Side-chain swaps in a minibinder against a bacterial cupin

This site on a bacterial cupin poses a mixed chemical problem. A methionine and two phenylalanines offer nonpolar surface, but they lie among arginines, aspartates and polar loops, so a binder has to cover the greasy groups while leaving the charged ones with partners or water. The structures and binding outcomes described here all come from computational prediction, and none has been measured.

Target sequence: MAGQPIARFPIHLGRGGSAVAQPEFTGMDWYGGYDERHGEDGEGRLVSLFRFSQSWDSWEMHPAGDEVVLCLEGTITLHQEYADGSTQTVTLAAGEYAINPPATWHTADVEGEATALFITAGEGTEHRAR

Starting minibinder, 82 residues: RLRWRLLTPEEVERLRAVVPALADAIAEAVRAGYLIWIERGLEPAPDPDAIRYQVAIFDPEDPGDVRMYIVDVPRRFAFPDR

Computed backbone of the complex, before any changes:
């Protein structure tokens, strides 16, 4: 029996230790649907996978909770600006992870290709130009 | 505040024309059959005569490949609400 490709069918980790396969990711309007389905789950986390062939063009910030960034393939250099103004740069090889605390602005540099899995409390996510 | 909206082919060509910094990425996306999404950014553009947008280029055949950009568009070329 074939597994479900996580980039196509992300996972919602919800109340009571639940894990709920999501409908197919077909575009950016998907996030609105996700919020309608699960927005009342204040403890929810979205498990997503992304592939990168270039450095990020923007910073992100997730105020609702910690984010786990797990490198699966290639190398990702994560730049973090913590809420107190301090900064950190960490280079992740495959199998390594970092945690973005709430309200931590972060961006990434990628050489060649990389793949990462994200576990994110996405409510209130903001973007900022690099 | 606008939510993410899929650009029409006409709007894609308009975006390509008014944001030179993104023109190559848009041309590549069009050749590859990728979808281009736009949403008004939460913060204002530094230039008061511009509107800040978030642009996402999405490969429908590889959903993990989503590329995000922040661009400033002159107000006279603003993208209409949904």
């Amino acid at each position: 029996m074939a597994g479900q490709p996580i980039a196509r069918f992300p996972i919602h980790l919800g109340r009571g230790g639940s894990a709920v396969a999501q409908p197919e990711f077909t575009g950016m309007d998907w996030y609105g649907g996700y919020d309608e389905r699960h927005g009342e789950d204040g403890e929810g986390r979205l498990v997503s996978l992304f592939r990168f062939s270039q450095s990020w063009d923007s910073w992100e910030m997730h105020p609702a909770g910690d984010e786990v960034v797990l490198c699966l393939e290639g190398t990702i250099t994560l730049h973090q600006e913590y809420a107190d103004g301090s900064t950190q740069t960490v280079t992740l090889a495959a199998g390594e992870y970092a945690i973005n605390p709430p309200a931590t602005w972060h961006t990434a540099d990628v050489e060649g290709e990389a793949t990462a899995l994200f576990i994110t409390a996405g409510e209130g996510t903001e973007h900022r130009a690099r | 505040r606008l939510r993410w909206r899929l650009l029409t082919p006409e709007e894609v060509e308009r975006l390509r024309a008014v944001v030179p910094a993104l023109a190559d990425a848009i041309a590549e996306a069009v050749r590859a059959g990728y979808l281009i999404w736009i949403e008004r950014g939460l913060e204002p553009a530094p230039d008061p005569d511009a509107i800040r947008y978030q642009v996402a280029i999405f490969d429908p055949e590889d959903p993990g490949d989503v590329r995000m950009y922040i661009v400033d568009v002159p107000r006279r070329f603003a993208f209409p609400d949904r």

In the starting model, the binder's Trp4, Trp37, Ala56 and Phe58 cover the target stretch from Phe25 to Asp29. A binder loop running from Asp62 to Val66 meets target Ala7, Arg8, Phe25, Phe50 and Arg51. On the binder's third strand, Tyr69 reaches target Gln54 and Asp57, while Ile70 lies against target Ser58 and His127 to Ala129. Each variant is made from the incumbent, the best design so far, and is compared with it.

W4A+E43R+G64R makes the modelled interaction much weaker. In the incumbent, binder Trp4 rests on target Met28, Glu43 grazes target Arg128 and Ala129, and Gly64 shares a backbone hydrogen bond with target Arg51. The variant cannot be placed reliably. Lost nonpolar cover or new positive charge near target arginines could be responsible, and the starting design stays.

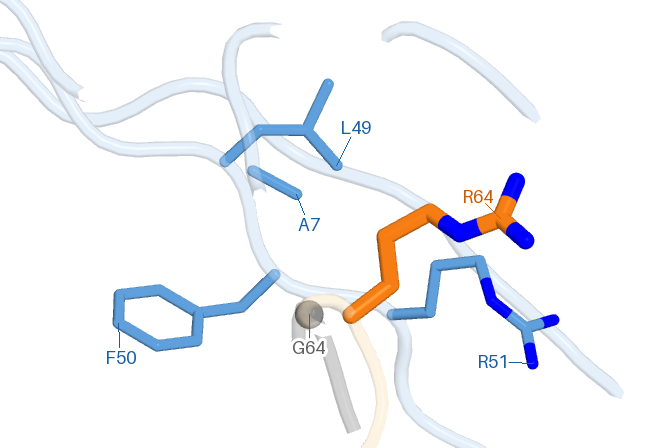
G64R, overlaid on the earlier pose near target Ala7, Leu49, Phe50 and Arg51, with the old side chain gray, the new one orange and target residues blue. Throughout, dashed lines are the polar contacts of just the one model drawn; the discussion ignores those that don't recur across predictions.

L35Q is expected to enhance affinity, and it becomes the incumbent. This position on the binder's first strand only brushes target Thr26, before and after. An amide may suit that polar edge better than leucine does, but the contacts offer no clear explanation. Elsewhere, binder Val66 trades target Phe25 for Met28, and binder Leu42 leaves target Glu126.

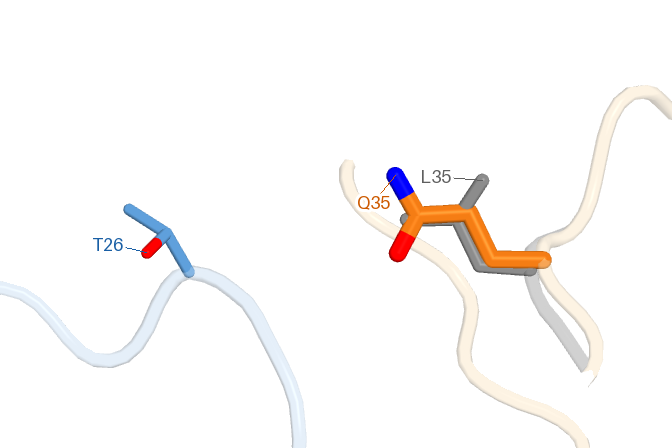
L35Q beside target Thr26.

W4M+P63W is computed to be highly unfavorable and is dropped. Both swaps alter loop residues at the interface: binder Trp4 on target Met28, and binder Pro63 on target Ala7 and Arg8. No dependable binding geometry emerges. Replacing a compact, rigid proline with tryptophan could disturb the loop, though losing the ring at position 4 may matter as much.

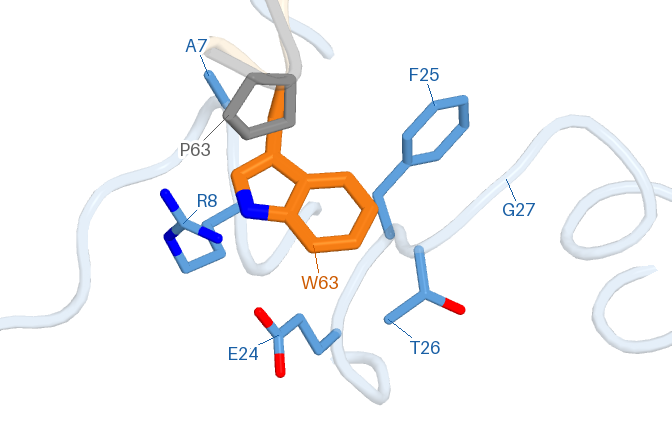
P63W, overlaid on the earlier pose near target Ala7, Arg8 and Glu24 to Gly27.

With R5G+R14Q, predicted affinity falls sharply, and the incumbent stands. Neither binder Arg5, in a loop, nor Arg14, in the first helix, holds a lasting contact with the target, so direct contacts do not explain why the variant's placement becomes uncertain. One possibility is that glycine loosens the backbone next to binder Trp4.

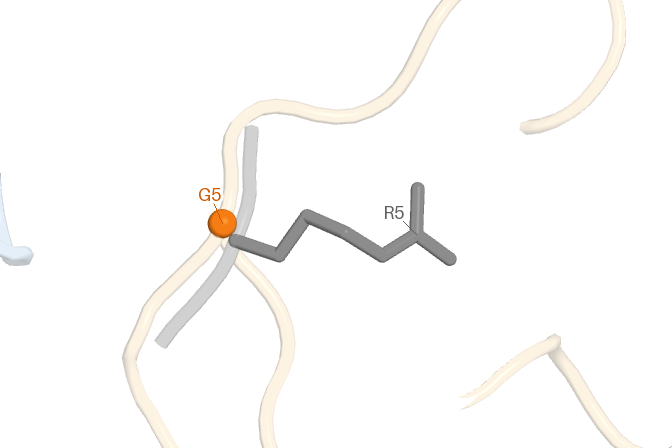
R5G, overlaid on the earlier pose, with no target residue close enough to draw.

D47S+I51R leaves the modelled interaction about the same and is not kept. These binder positions, in a loop and the second strand, stay clear of the target with either side chain. Binder Leu42 regains target Glu126 without evident benefit.

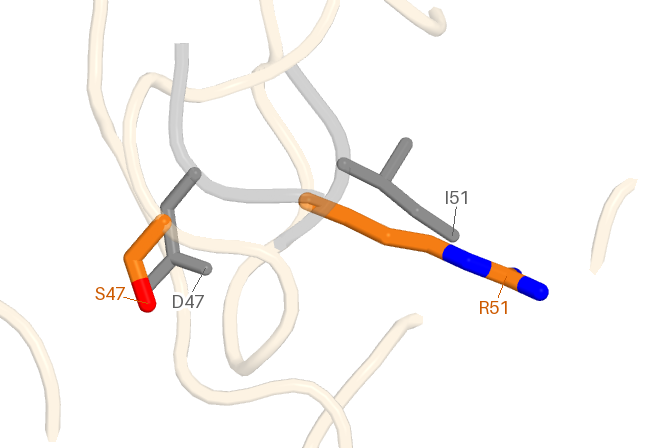
D47S and I51R, with no target residue in drawing range.

A56M+I70K is expected to reduce affinity greatly and is discarded. In the incumbent's strands, Ala56 sits against target Met28, and Ile70 against target Ser58, His127 and Arg128. The variant finds no convincing position. Methionine may crowd a space that fits a methyl group, while lysine would bring positive charge toward target Arg128. The two effects cannot be separated here.

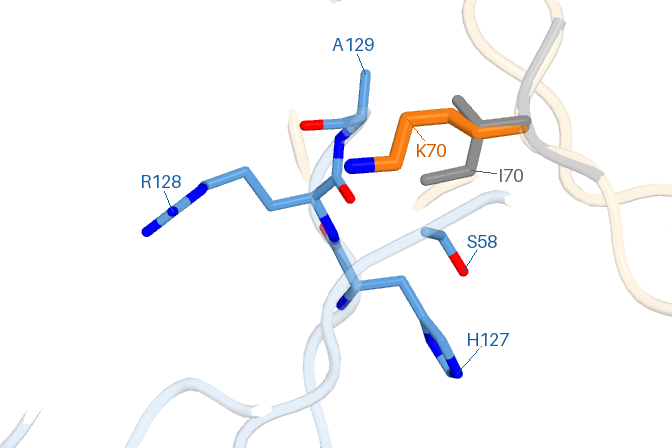
I70K, overlaid on the earlier pose near target Ser58, His127, Arg128 and Ala129.

The modelled interaction gets stronger with E39K+I51R+G64A, and all three swaps carry forward. Binder Ala64 keeps the backbone hydrogen bond to target Arg51 and adds contact with target Phe50, whereas the two strand swaps make no stable contact. Binder Arg1 also gains a salt bridge to target Asp35, and Val66 recovers target Phe25. A methyl group meeting an aromatic ring is an appealing explanation, but the binder also becomes more positive, so the credit remains shared.

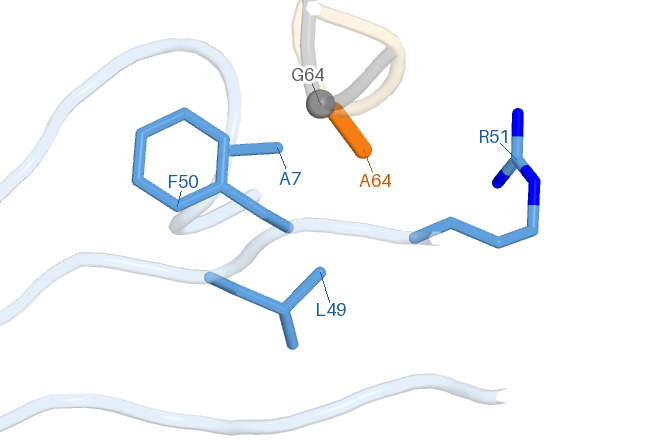
G64A among target Ala7, Leu49, Phe50 and Arg51.

Q54H+F58L+M68V is computed to be roughly neutral, so the incumbent stays. On the binder's second strand, His54 still touches target His127 but lacks the glutamine's hydrogen bond. Leu58 keeps target Phe25 and exchanges Thr26 and Gly27 for Met28. Binder position 68 is marginal before and after. This face seems to tolerate some reshaping when nonpolar contact is preserved.

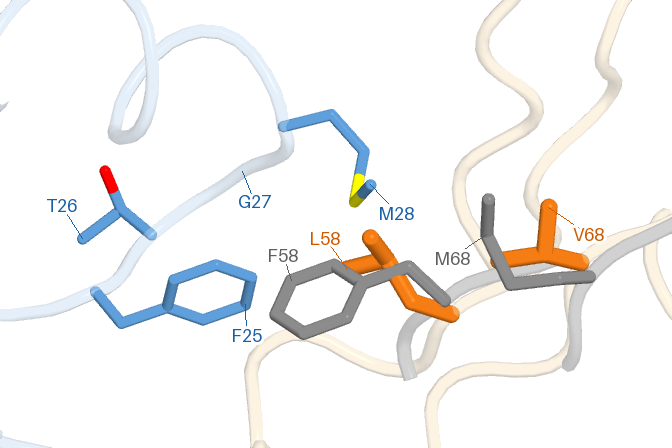
F58L and M68V with target Phe25, Thr26, Gly27 and Met28.

D62W+P63L+A64M greatly weakens the modelled interaction and is rejected. Binder Trp62 lies against target Arg51 but cannot replace the aspartate's salt bridge, and Leu63 loses the proline's hold on target Ala7 and Arg8. Binder Met64 reaches target Ala7, Phe25 and Phe50, yet its backbone hydrogen bond is gone, as is that from binder Ile70 to target Asp57. Added nonpolar bulk appears to be a poor exchange for these polar pairings.

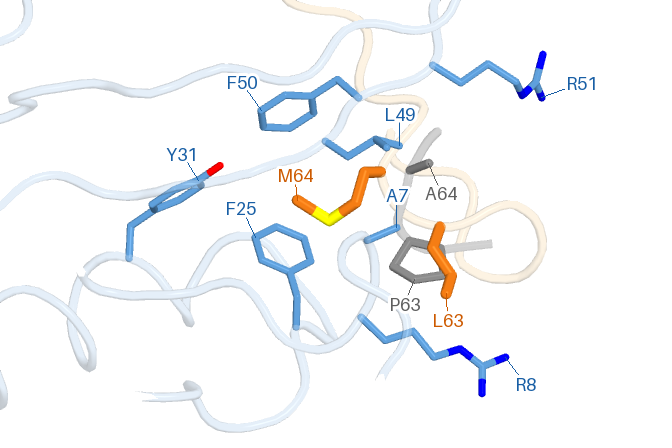
A64M and P63L near target Ala7, Arg8, Phe25, Phe50 and Arg51.

A large loss of affinity is predicted for W37I+V66K, which is set aside. The incumbent's Trp37 spans target Gly27 to Asp29, and its Val66 nestles among target Phe25, Met28 and Phe50. The variant yields no trustworthy complex. Isoleucine offers less surface than an indole, and burying a lysine among nonpolar groups is usually costly, so either swap could contribute.

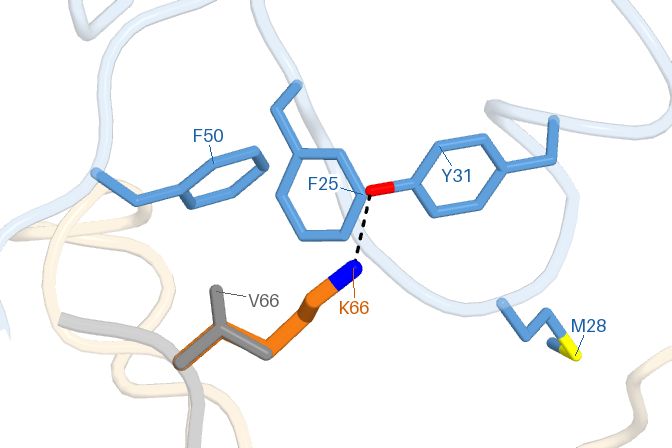
V66K, overlaid on the earlier pose near target Phe25, Met28, Tyr31 and Phe50.

W4I+Q35N+R52Y is computed to be strongly unfavorable and goes no further. Its binding geometry is unresolved. In the incumbent, Gln35 and Arg52 only skim the target, while Trp4 leans on target Met28. Alanine, methionine and isoleucine at binder position 4 have each accompanied a large loss, which suggests that the indole matters, although none is tested alone.

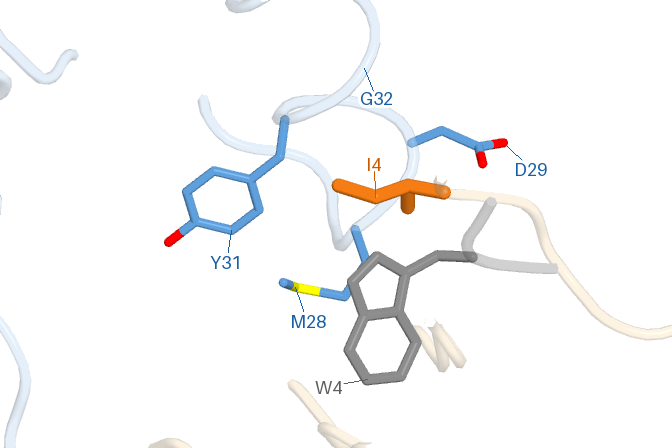
W4I, overlaid on the earlier pose near target Met28, Asp29, Tyr31 and Gly32.

R76E has little effect on expected affinity and is not adopted. The swap reverses a charge in a binder loop, but neither side chain engages the target, which probably explains the indifference. Contact between binder Leu42 and target Glu126 reappears, again without apparent gain.

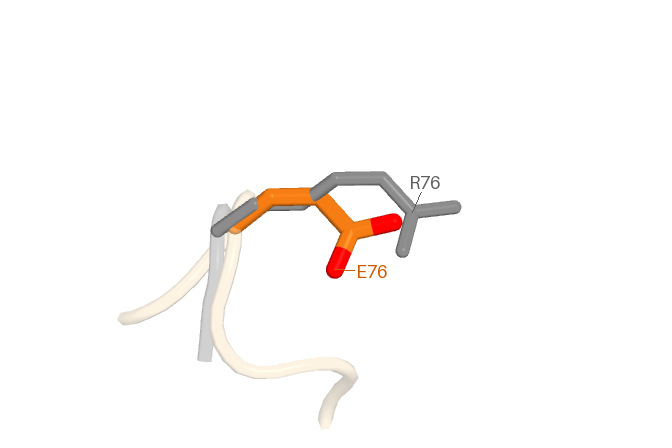
R76E, with no target residue near enough to show.

A64L makes the modelled interaction weaker, so alanine stays. Binder Leu64 retains both the Phe50 contact and the backbone hydrogen bond with the target, and it adds packing against target Ala7, Leu49 and Arg51. This single swap shows that touching more residues need not help. The likely reading is that the space suits a small side chain and accepts a larger one only with strain.

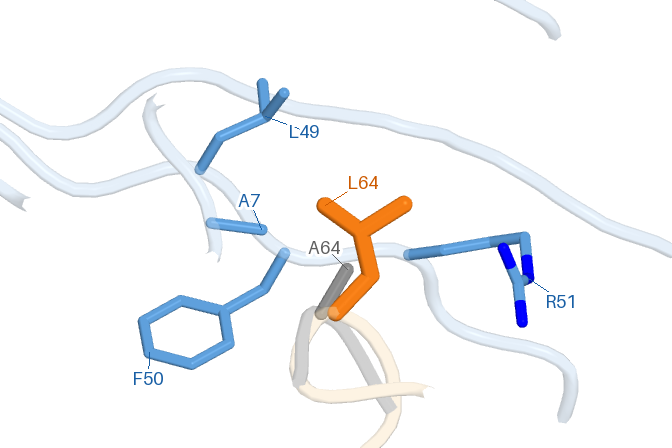
A64L among target Ala7, Leu49, Phe50 and Arg51.

E43H+F58L+A64M is expected to reduce affinity substantially and is dropped. Binder His43 gains a hydrogen bond to target Glu126, Leu58 gives up target Phe25 and Thr26 while gaining Met28, and Met64 spreads over the same residues as Leu64 does. Binder Glu61 and Ile70 lose their backbone hydrogen bonds to target Arg8 and Asp57. Since F58L is tolerated in another combination, bulk at position 64 is a more plausible cause, though His43 cannot be excluded.

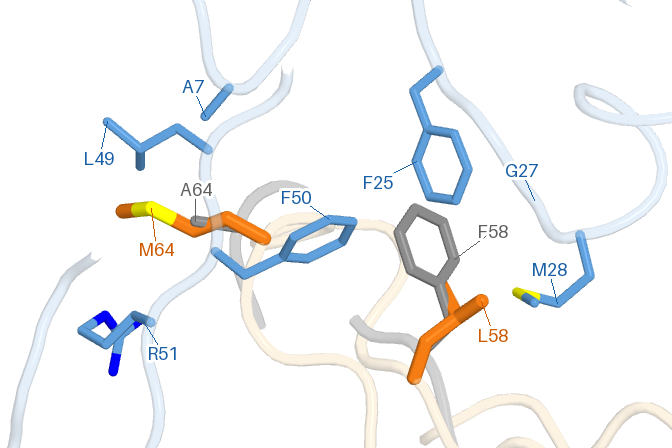
A64M and F58L near target Ala7, Phe25, Gly27, Met28 and Leu49 to Arg51.

D47S alone is computed to make essentially no difference, and the incumbent remains. Neither aspartate nor serine in this binder loop holds onto the target, in keeping with the neutral result for D47S+I51R.

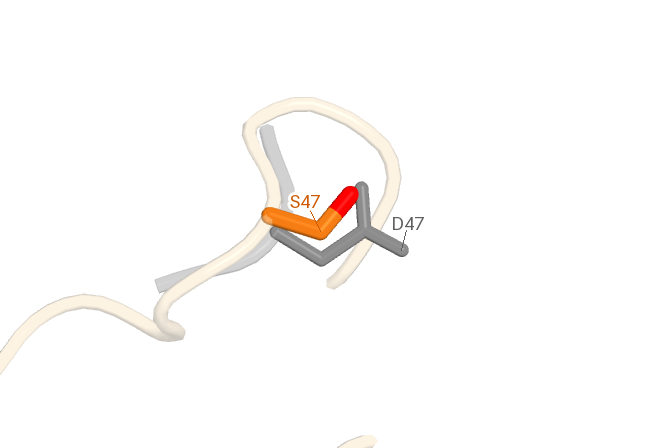
D47S, with no target residue close enough to appear.

With P63D+R67Y, the modelled interaction gets far weaker, and neither swap is kept. Binder Asp63 forms a salt bridge with target Arg8 but also approaches the negative target Glu24. Binder Tyr67 turns glancing contacts into a hydrogen bond to target Ser53 and packing against target Gln54. Meanwhile, binder Glu61 loses its bond to target Arg8, and Val66 leaves target Phe25 and Met28. Repulsion and the loss of proline's rigidity may outweigh the new pairings.

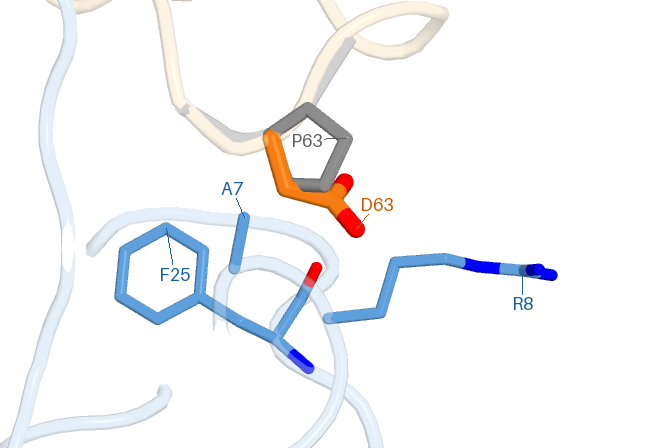
P63D beside target Ala7, Arg8 and Phe25.

V66A+Y69L is computed to be unfavorable and is left behind. Binder Ala66 reaches target Phe50 but no longer Phe25 or Met28. Binder Leu69 stays against target Asp57 but loses the tyrosine's hydrogen bond to target Gln54, and neighboring Ile70 loses its backbone bond. Reduced nonpolar contact, lost hydrogen bonding or both could account for the decline.

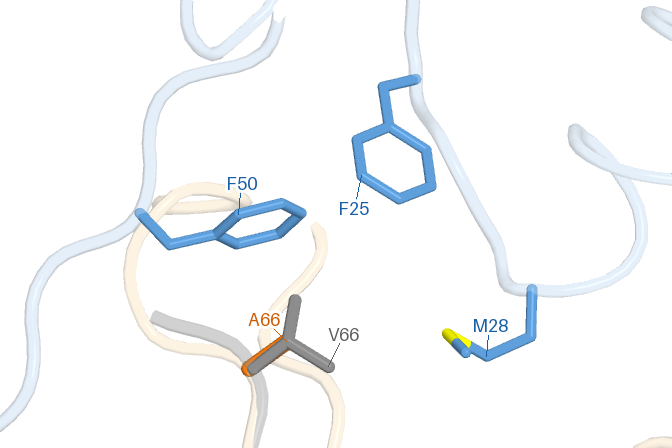
V66A with target Phe25, Met28 and Phe50.

G41S+D65G is expected to enhance affinity and becomes the incumbent. Binder position 41 remains off the target, and position 65 only grazes target Arg51, so their own contacts do not explain the gain. Elsewhere, binder Glu43 settles against target Arg128 and hydrogen bonds to the backbone of Ala129, while binder Pro60 meets target Thr26. Binder Pro63 loses target Ala7, and Val66 loses target Phe25 and Met28. Removing one glycine and adding another may let the loops adopt better-fitting shapes.

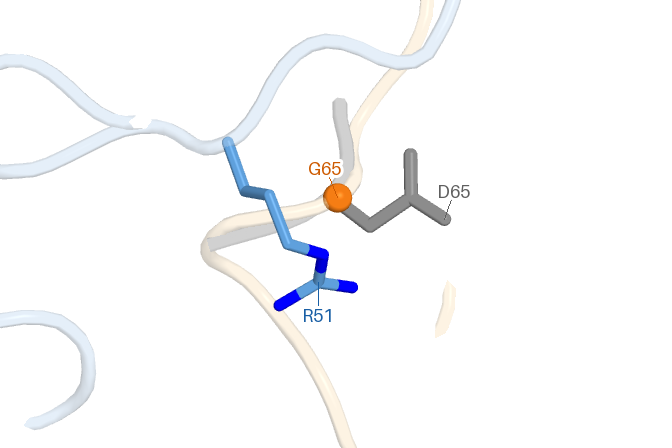
D65G beside target Arg51.

This incumbent is the best design overall. It carries L35Q+E39K+G41S+I51R+G64A+D65G, its interface is predicted with confidence, and its modelled interaction is far stronger than that of the starting design.

Final sequence: RLRWRLLTPEEVERLRAVVPALADAIAEAVRAGYQIWIKRSLEPAPDPDARRYQVAIFDPEDPAGVRMYIVDVPRRFAFPDR

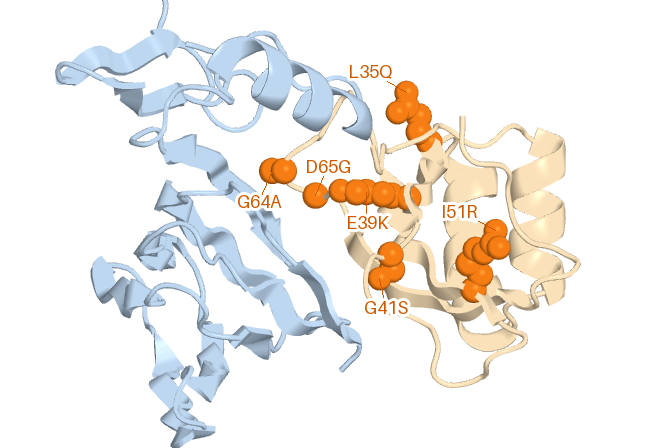
The final complex, with the target pale blue, the binder pale orange and side chains that differ from the start as orange spheres.

For this target, the predictions favor nonpolar cover over Phe25 to Asp29, supplied by broad rings at binder Trp4 and Trp37, a small Ala56, and Phe58, where leucine may also serve. On the binder's third strand, they favor Tyr69, which hydrogen bonds to target Gln54, and a nonpolar Ile70 against target His127 to Ala129. Most of these preferences are inferred from combined swaps, whereas the advantage of glutamine over leucine at the binder's edge position 35 is seen in isolation.

In the binder loop facing target Arg8, Phe50 and Arg51, the favored pattern is an acidic Asp62 for the salt bridge, a compact Pro63, a small Ala64 with its backbone hydrogen bond intact, and a nonpolar Val66, with Gly65 favored in company with Ser41. The predictions argue against bulk at position 64, lysine at positions 66 and 70, smaller replacements for the two interface tryptophans, and new contacts that come at the expense of existing backbone hydrogen bonds.